# Substitutions in a nanobody designed against the RutC family protein BU371

The target is the RutC family protein BU371 from Gammaproteobacteria.

Target sequence: MNHIIETKDAPKPIGPYSQALKIDNFIILSGQIPIDVISNQIPENIAEQTYLVLKNIKLILVHAKFQVHNIIKTTVFTTDLKKINIINEIYKKFFIDNKSNFPARSCVEVQKLPKNVKIEIEAMAFKK

Starting nanobody (VHH), numbered sequentially rather than by an antibody scheme: EVQLVESGGGLVQAGGSLRLSCVASGIDISNSFTAWYRQPPGNERDWVATIYEDLKVYADSVKGRFTVSRDNAKNTLYLQMNSLEPEDTATYYCWDLDNKIWGQGTLVTVSS

Here is the predicted structure of the unmutated complex.
Amino acid sequence: MNHIIETKDAPKPIGPYSQALKIDNFIILSGQIPIDVISNQIPENIAEQTYLVLKNIKLILVHAKFQVHNIIKTTVFTTDLKKINIINEIYKKFFIDNKSNFPARSCVEVQKLPKNVKIEIEAMAFKK
Amino acid sequence: EVQLVESGGGLVQAGGSLRLSCVASGIDISNSFTAWYRQPPGNERDWVATIYEDLKVYADSVKGRFTVSRDNAKNTLYLQMNSLEPEDTATYYCWDLDNKIWGQGTLVTVSS
């Protein structure tokens, strides 16, 4: 049975998708973009964007009764792969601060992302 | 009232140094994602450096010349600027991403 997961603490869907879907002990999140839900603003640089994307992912997971250490896979979409070292520093700190091993990861450069953001991250999590 | 106030700007010769301060009041910046930005005359605002707890990240244009730091007891963010170049001329702002507040800026002018 699929459960639609939605929290107003993270960006609401603006198209035909769910914020996340949960089935049993498994959750899949739609790709998160770095929009602040209170101000509706997108940070200017990729470091701030990476931080906010990961914060949005955590908010959705916690709402669904998962934790960051339950993340088993991420996919990082960026418009500027030359900035991967900056992305990695913030990404690494996020998992370490949440007492998590690093999940499996794909990272790709794309020409364009929604709202002209520089980074989007999707995540999958599992808990026993 | 939440406020960020920058200081330490001024006129400096190329090759010189300046230290900027950003004092926070009404918020505690020790756990915030904070940054320095600059806006050159007639141009868009550019990111300079970020500090978040022990993480420090720099724009390529300032790496090796600028150092960001924080004094948690004084609730103050610093930017040490060395080997200044005319291209570093800008109004410098501090920014707190978590509290979504900008300082008013301090002008740095680097003369040749």

All structures and effects on binding described here are computed predictions, not laboratory measurements.

## F33Y

With F33Y, predicted binding to the target drops. In the starting design, F33 of CDR1 rests against the target's A47, E48, Y51 and I90, whereas the variant cannot be placed with confidence. Tyrosine adds only a hydroxyl, which may be hard to accommodate on this partly nonpolar surface.

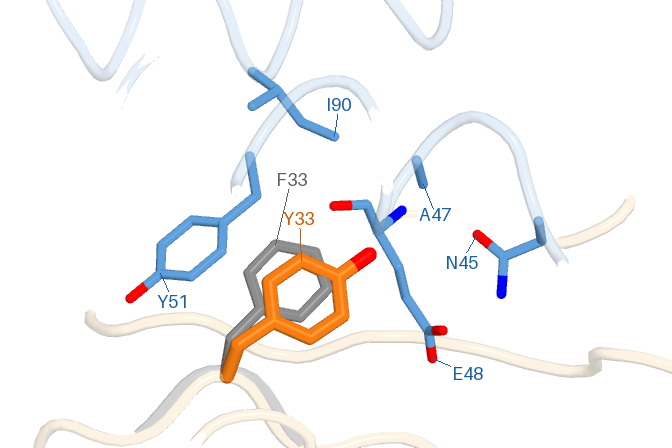
F33Y beside target residues N45, A47, E48, Y51 and I90, with the old side chain in gray, the new one in orange and the target's residues in blue. Only one of the repeated predictions is pictured each time, with dashes for its possible hydrogen bonds; the description keeps to bonds found in a majority of the models.

## E53Y/D54A/L55I/D98Y

By the model's reckoning, E53Y/D54A/L55I/D98Y is a weaker binder than the starting design. Originally, E53 and D54 of CDR2 form salt bridges with target K93, their neighbour L55 lies against target E89, I90 and K93, and D98 of CDR3 pairs with target K55 and hydrogen-bonds to target Y51. The variant has no reliable pose. Removing the acidic partners of the target's lysines is a plausible cause, although no substitution is isolated here.

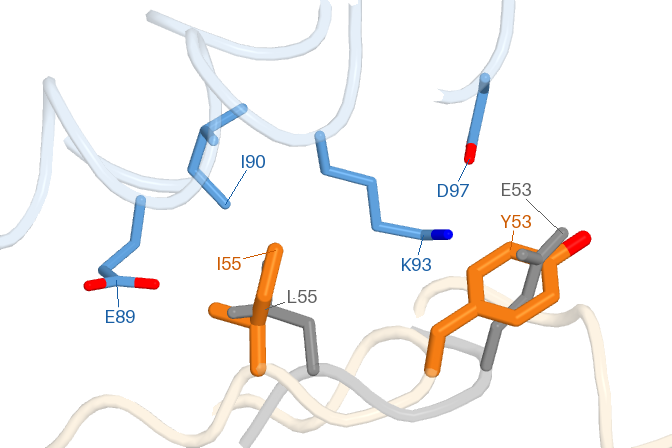
L55I and E53Y with target residues E89, I90, K93 and D97.

## F33Y/Y52L/L97E/K100L

For F33Y/Y52L/L97E/K100L, the model expects binding to fall sharply, and it finds no dependable arrangement of the complex. Besides repeating F33Y, the variant removes the ring of binder Y52 from target Y51 and K93, and the charge of binder K100 from target D36. It also puts an acid where binder L97 touches target E48, inviting repulsion. Any of these could contribute.

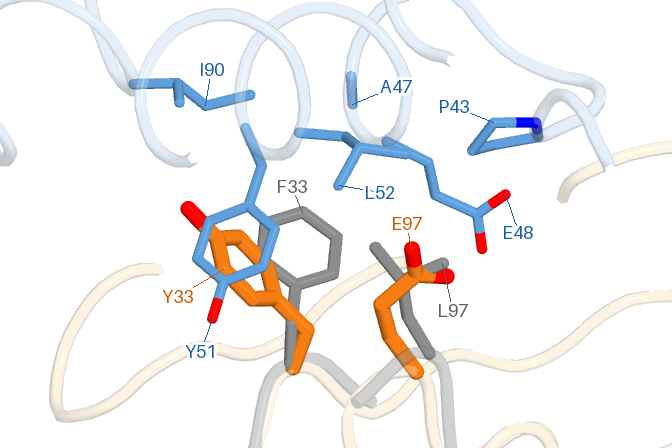
F33Y and L97E, laid onto the earlier design's pose, with target residues P43, A47, E48, Y51, L52 and I90.

## K100R

Variant K100R has a higher predicted affinity than the starting design. This CDR3 residue keeps its salt bridge with target D36 and now also reaches I38 in the same target loop. Arginine's longer side chain and flat guanidinium group probably add packing without sacrificing the charge pair. K100R is carried forward.

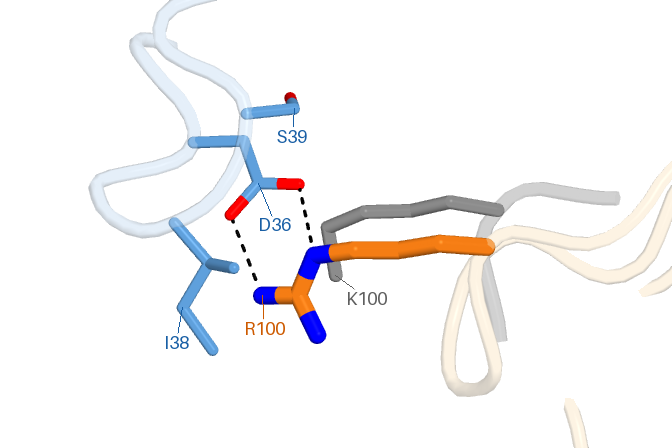
K100R with target residues D36, I38 and S39.

## Y52R

Y52R amounts to a neutral change in predicted binding. Like tyrosine, arginine at this CDR2 position lies against target Y51 and K93. It gains a salt bridge with target D97 but brings its positive charge close to that of K93, and the effects may cancel. The best design so far keeps Y52.

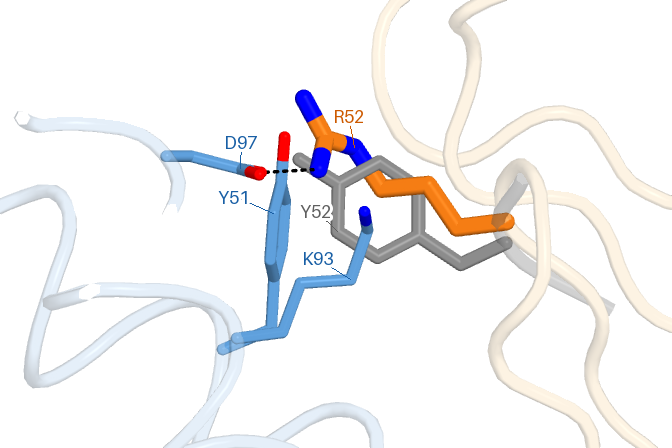
Y52R with target residues Y51, K93 and D97.

## R100T

Given R100T, modelled binding drops steeply. Binder R100 pairs with target D36 and touches I38, while the variant has no trustworthy placement. Threonine is short and uncharged, so it presumably can neither reach this loop nor complement its acid.

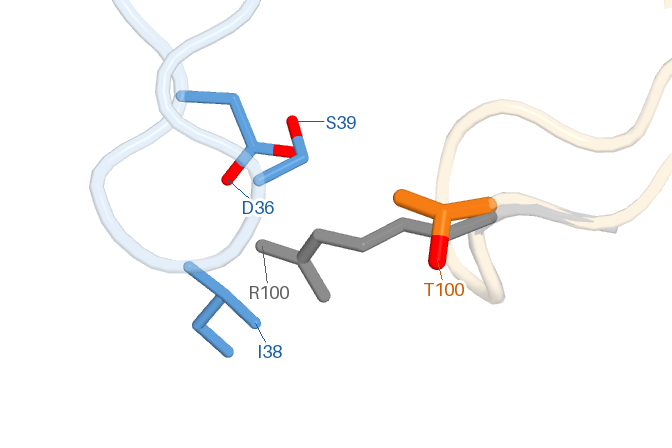
R100T, laid onto the earlier design's pose, with target residues D36, I38 and S39.

## F33W

The model rates the F33W variant a stronger binder than the best design so far. In that design, binder F33 meets target A47, E48 and Y51; tryptophan keeps these and extends to I90, while binder L55 gains contact with target K93. The larger ring may fill the space between the target's helices more fully in this setting. F33W is carried forward alongside K100R.

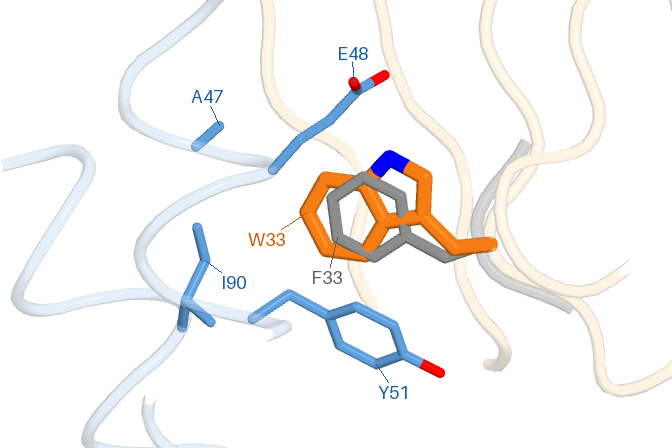
F33W with target residues A47, E48, Y51 and I90.

## L55I

For L55I, binding is expected to fall by a wide margin. Binder L55 sits against target E89 and K93, and with isoleucine the complex is no longer confidently modelled. The side chains are isomers, so shape is the likely issue: branching next to the backbone may disturb CDR2 or its fit against the helix.

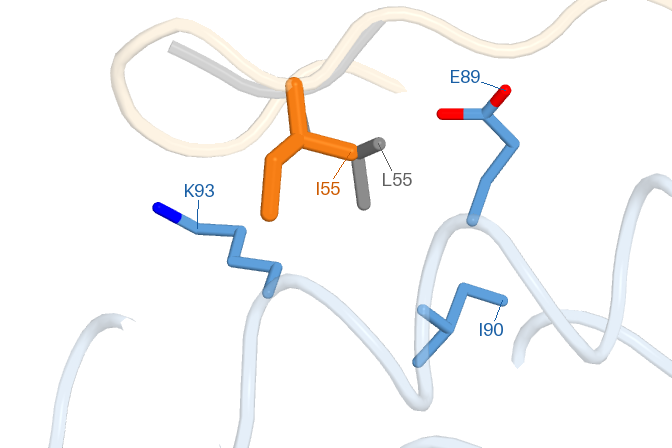
L55I, laid onto the earlier design's pose, with target residues E89, I90 and K93.

## S32D

S32D is a large setback for predicted binding. Neither serine nor aspartate at this CDR1 position makes a lasting contact with the target. Elsewhere, binder D98 loses its salt bridge with target K55 and its packing against target Y51, and binder Y37 loses packing against target E48, although binder L97 gains contact with target L52. The effect therefore seems indirect, perhaps because the new charge shifts neighbouring loops.

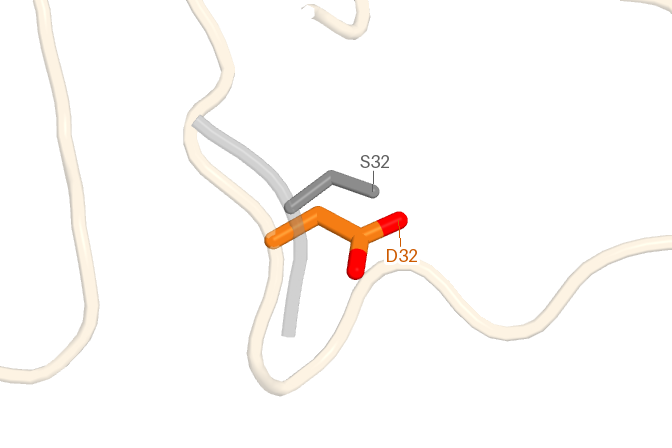
S32D, with no target residue close enough to be drawn.

## N31G/Y52H/E53D/R100K

With N31G/Y52H/E53D/R100K, computed binding drops greatly, and the pose becomes uncertain. Binder N31 has no persistent target contact, but Y52 and E53 both engage target K93, and their replacements are smaller. R100K also undoes the earlier gain at target D36 and I38. Shorter reach at both sites may be responsible, though the contributions cannot be separated.

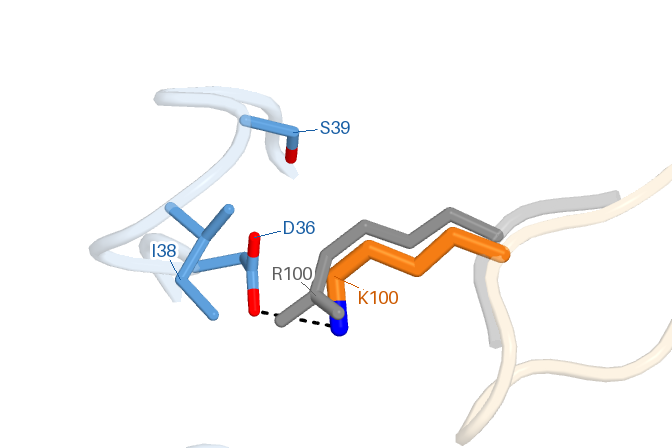
R100K with target residues D36, I38 and S39.

## Y52W/D54E/V57L/L97R

By the model's estimate, Y52W/D54E/V57L/L97R binds more strongly than the best design so far. In CDR2, W52 keeps the contacts with target Y51 and K93, and the longer E54 adds packing to its salt bridge with K93. Binder L57 settles against target I90, whereas valine only grazes target E89.

In CDR3, R97 retains leucine's contacts with target E48 and Y51 and adds salt bridges with target D36 and E48, a good chemical match for this acidic patch. Binder Y37 meanwhile loses its packing against E48. The gain belongs to the substitutions as a group, and all four are carried forward.

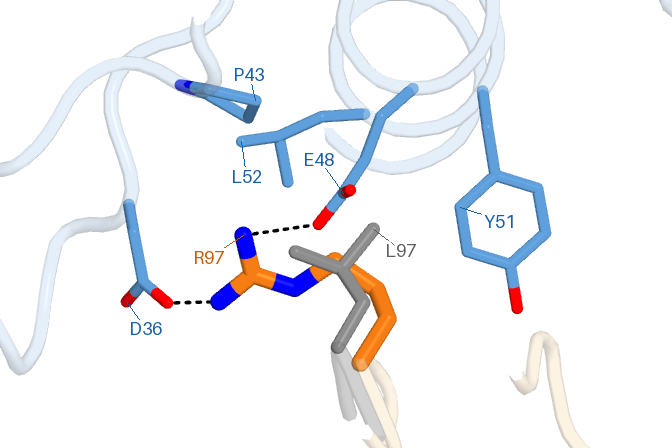
L97R with target residues D36, P43, E48, Y51 and L52.

## E53I/L57F/R97G/R100I

For E53I/L57F/R97G/R100I, the model expects a severe fall in binding and cannot settle on a pose. The variant removes the charges that pair binder E53 with target K93, binder R97 with target D36 and E48, and binder R100 with D36. It also puts a bulkier residue where binder L57 meets target I90. Lost charge complementarity is a likely explanation.

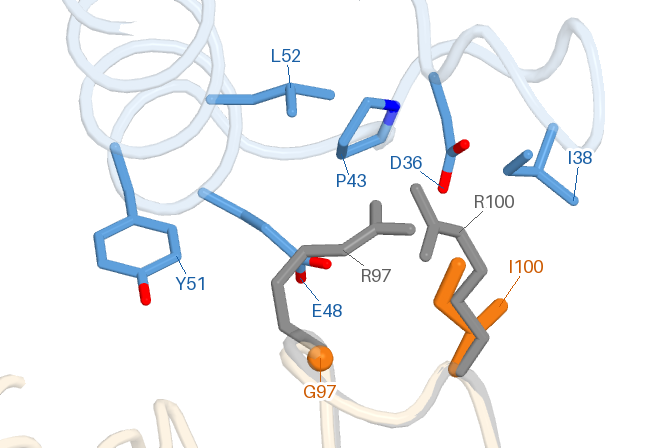
R97G and R100I, laid onto the earlier design's pose, with target residues including D36, I38, E48 and Y51.

## W33Y/E54D/L55Y/W95G

Variant W33Y/E54D/L55Y/W95G has a far lower predicted affinity than the best design so far, and its contacts cannot be assigned reliably. W95G deletes the CDR3 indole that hydrogen-bonds to target E48, and E54D shortens a partner of target K93. The tyrosines occupy binder positions 33 and 55, both facing target I90 and both already sensitive to single substitutions. No one change can be blamed.

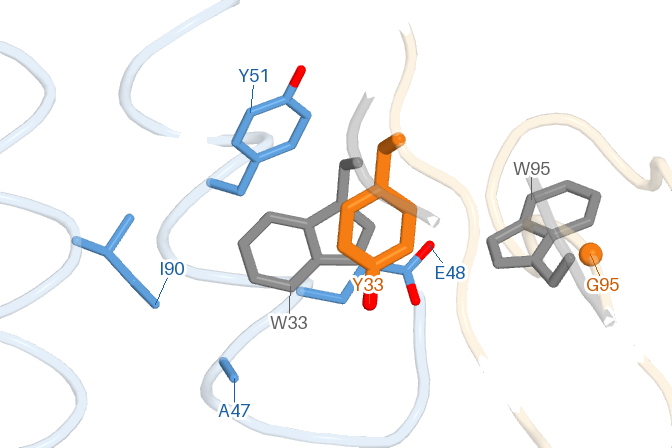
W33Y and W95G, laid onto the earlier design's pose, with target residues A47, E48, Y51 and I90.

## K56T

K56T is predicted to be a neutral change. Although this CDR2 position lies between the binder's interface residues L55 and L57, neither lysine nor threonine engages the target consistently, which probably explains the tolerance. The substitution is not kept.

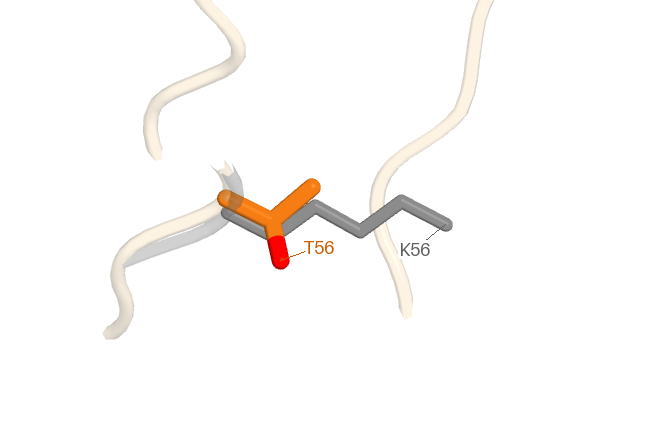
K56T, with no target residue near enough to be shown.

## D28T

Given D28T, modelled binding stays about level. This CDR1 residue has no stable contact with the target before or after the change, so its charge appears to matter little. The binder retains D28.

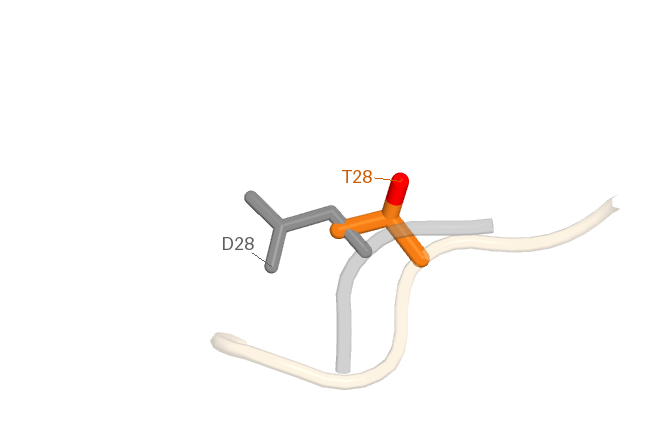
D28T, with no target residue within drawing range.

## R100M

The model judges R100M a much weaker binder than the best design so far. Methionine still touches target I38 but loses the interaction with target D36. Binder R97 also stops packing against D36, and the salt bridge between binder D98 and target K55 disappears. Together with R100T, this suggests that position 100 needs a positive charge and that length alone is insufficient.

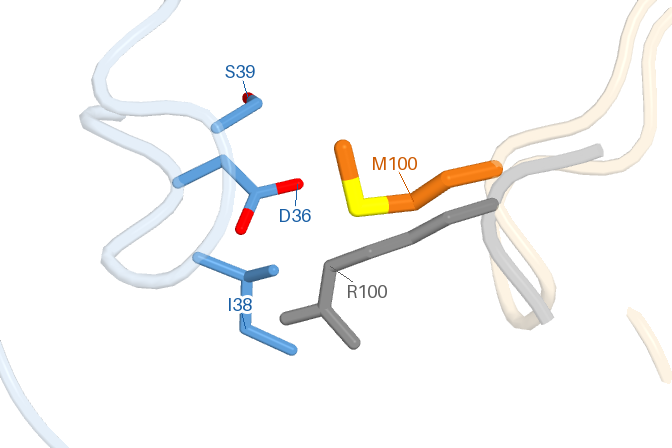
R100M with target residues D36, I38 and S39.

## W33F

For W33F, the model expects binding to rise. The restored phenylalanine keeps contact with target A47, E48 and Y51 but gives up I90, and binder R97 loses its packing against target D36 while keeping the salt bridge. These contacts do not explain the gain. Since tryptophan is favored before Y52W/D54E/V57L/L97R is introduced, the preferred ring may depend on its neighbours. W33F is carried forward.

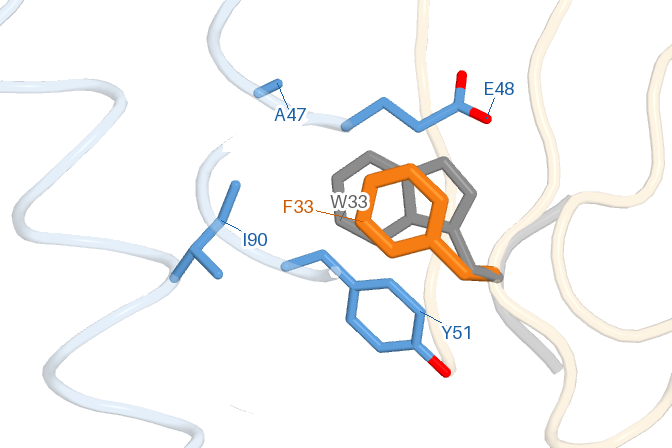
W33F with target residues A47, E48, Y51 and I90.

## L55P/W95F/R97H/D98N

Variant L55P/W95F/R97H/D98N has a much lower computed affinity than the best design so far, with no well-defined pose. Proline may distort CDR2 where L55 meets target E89, I90 and K93. In CDR3, F95 cannot donate the hydrogen bond to target E48, the mostly neutral H97 is a poor partner for target D36 and E48, and N98 lacks the charge that pairs with target K55. Their separate costs are unknown.

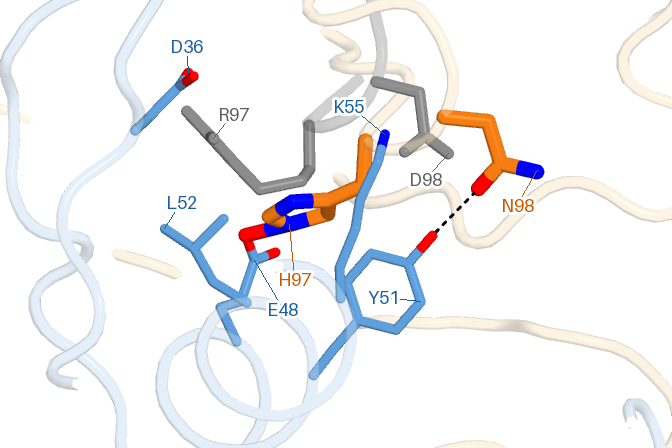
R97H and D98N with target residues D36, E48, Y51, L52 and K55.

## L57R

L57R is a major setback in the prediction. Binder L57 rests on target E89 and I90; arginine instead touches target I86 and forms a salt bridge with E89. At the same time, binder E54 loses its salt bridge with target K93, and binder L55 loses contact with that lysine. The new charge pair apparently fails to repay the disruption of CDR2, and L57 is retained.

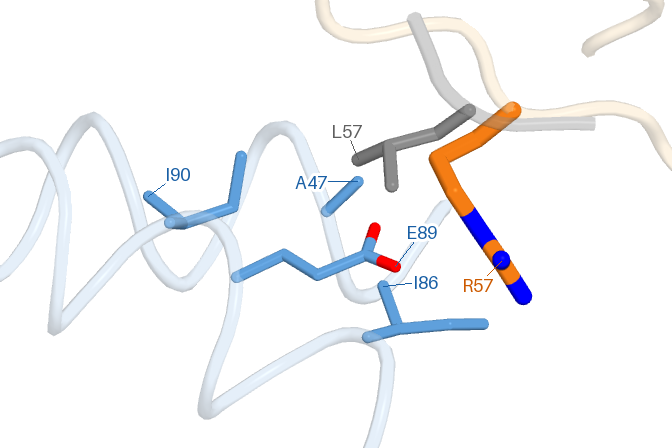
L57R with target residues A47, I86, E89 and I90.

## Y52W/D54E/V57L/L97R/K100R

The best design overall carries Y52W/D54E/V57L/L97R/K100R, with position 33 back at phenylalanine. It is predicted to bind far better than the starting design, and its interface is modelled with confidence.

Final sequence: EVQLVESGGGLVQAGGSLRLSCVASGIDISNSFTAWYRQPPGNERDWVATIWEELKLYADSVKGRFTVSRDNAKNTLYLQMNSLEPEDTATYYCWDRDNRIWGQGTLVTVSS

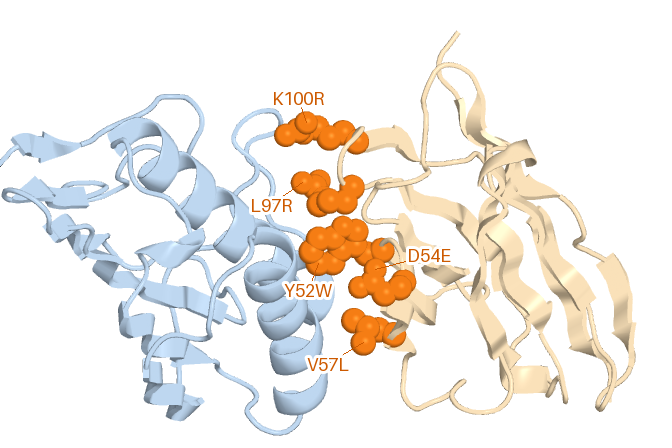
The whole final complex, with the target in pale blue, the binder in pale orange and the side chains that differ from the start as orange spheres.

The predictions favor a CDR3 that matches the target's charges. Binder R97 and R100 face the acidic patch of target D36 and E48, while binder D98 pairs with target K55 and hydrogen-bonds to target Y51. The evidence is clearest at position 100, where arginine outperforms lysine and both threonine and methionine fare far worse. Binder W95 and the framework residue Y37 hydrogen-bond to target E48, and framework W47 covers target N45 and I86, although none of these is tested alone.

In CDR1, the predictions favor phenylalanine or tryptophan at position 33, depending on the surrounding residues, against target A47, E48 and Y51. In CDR2, they favor acids at 53 and 54 around target K93, a large side chain at 52, and leucines at 55 and 57 against target E89 and I90. The support for W52, E54, L57 and R97 comes largely from their joint introduction.

The changes the predictions disfavor are tyrosine at binder position 33, isoleucine at 55, arginine at 57, loss of the positive charge at 100, and aspartate at 32, even though that residue makes no stable contact with the target.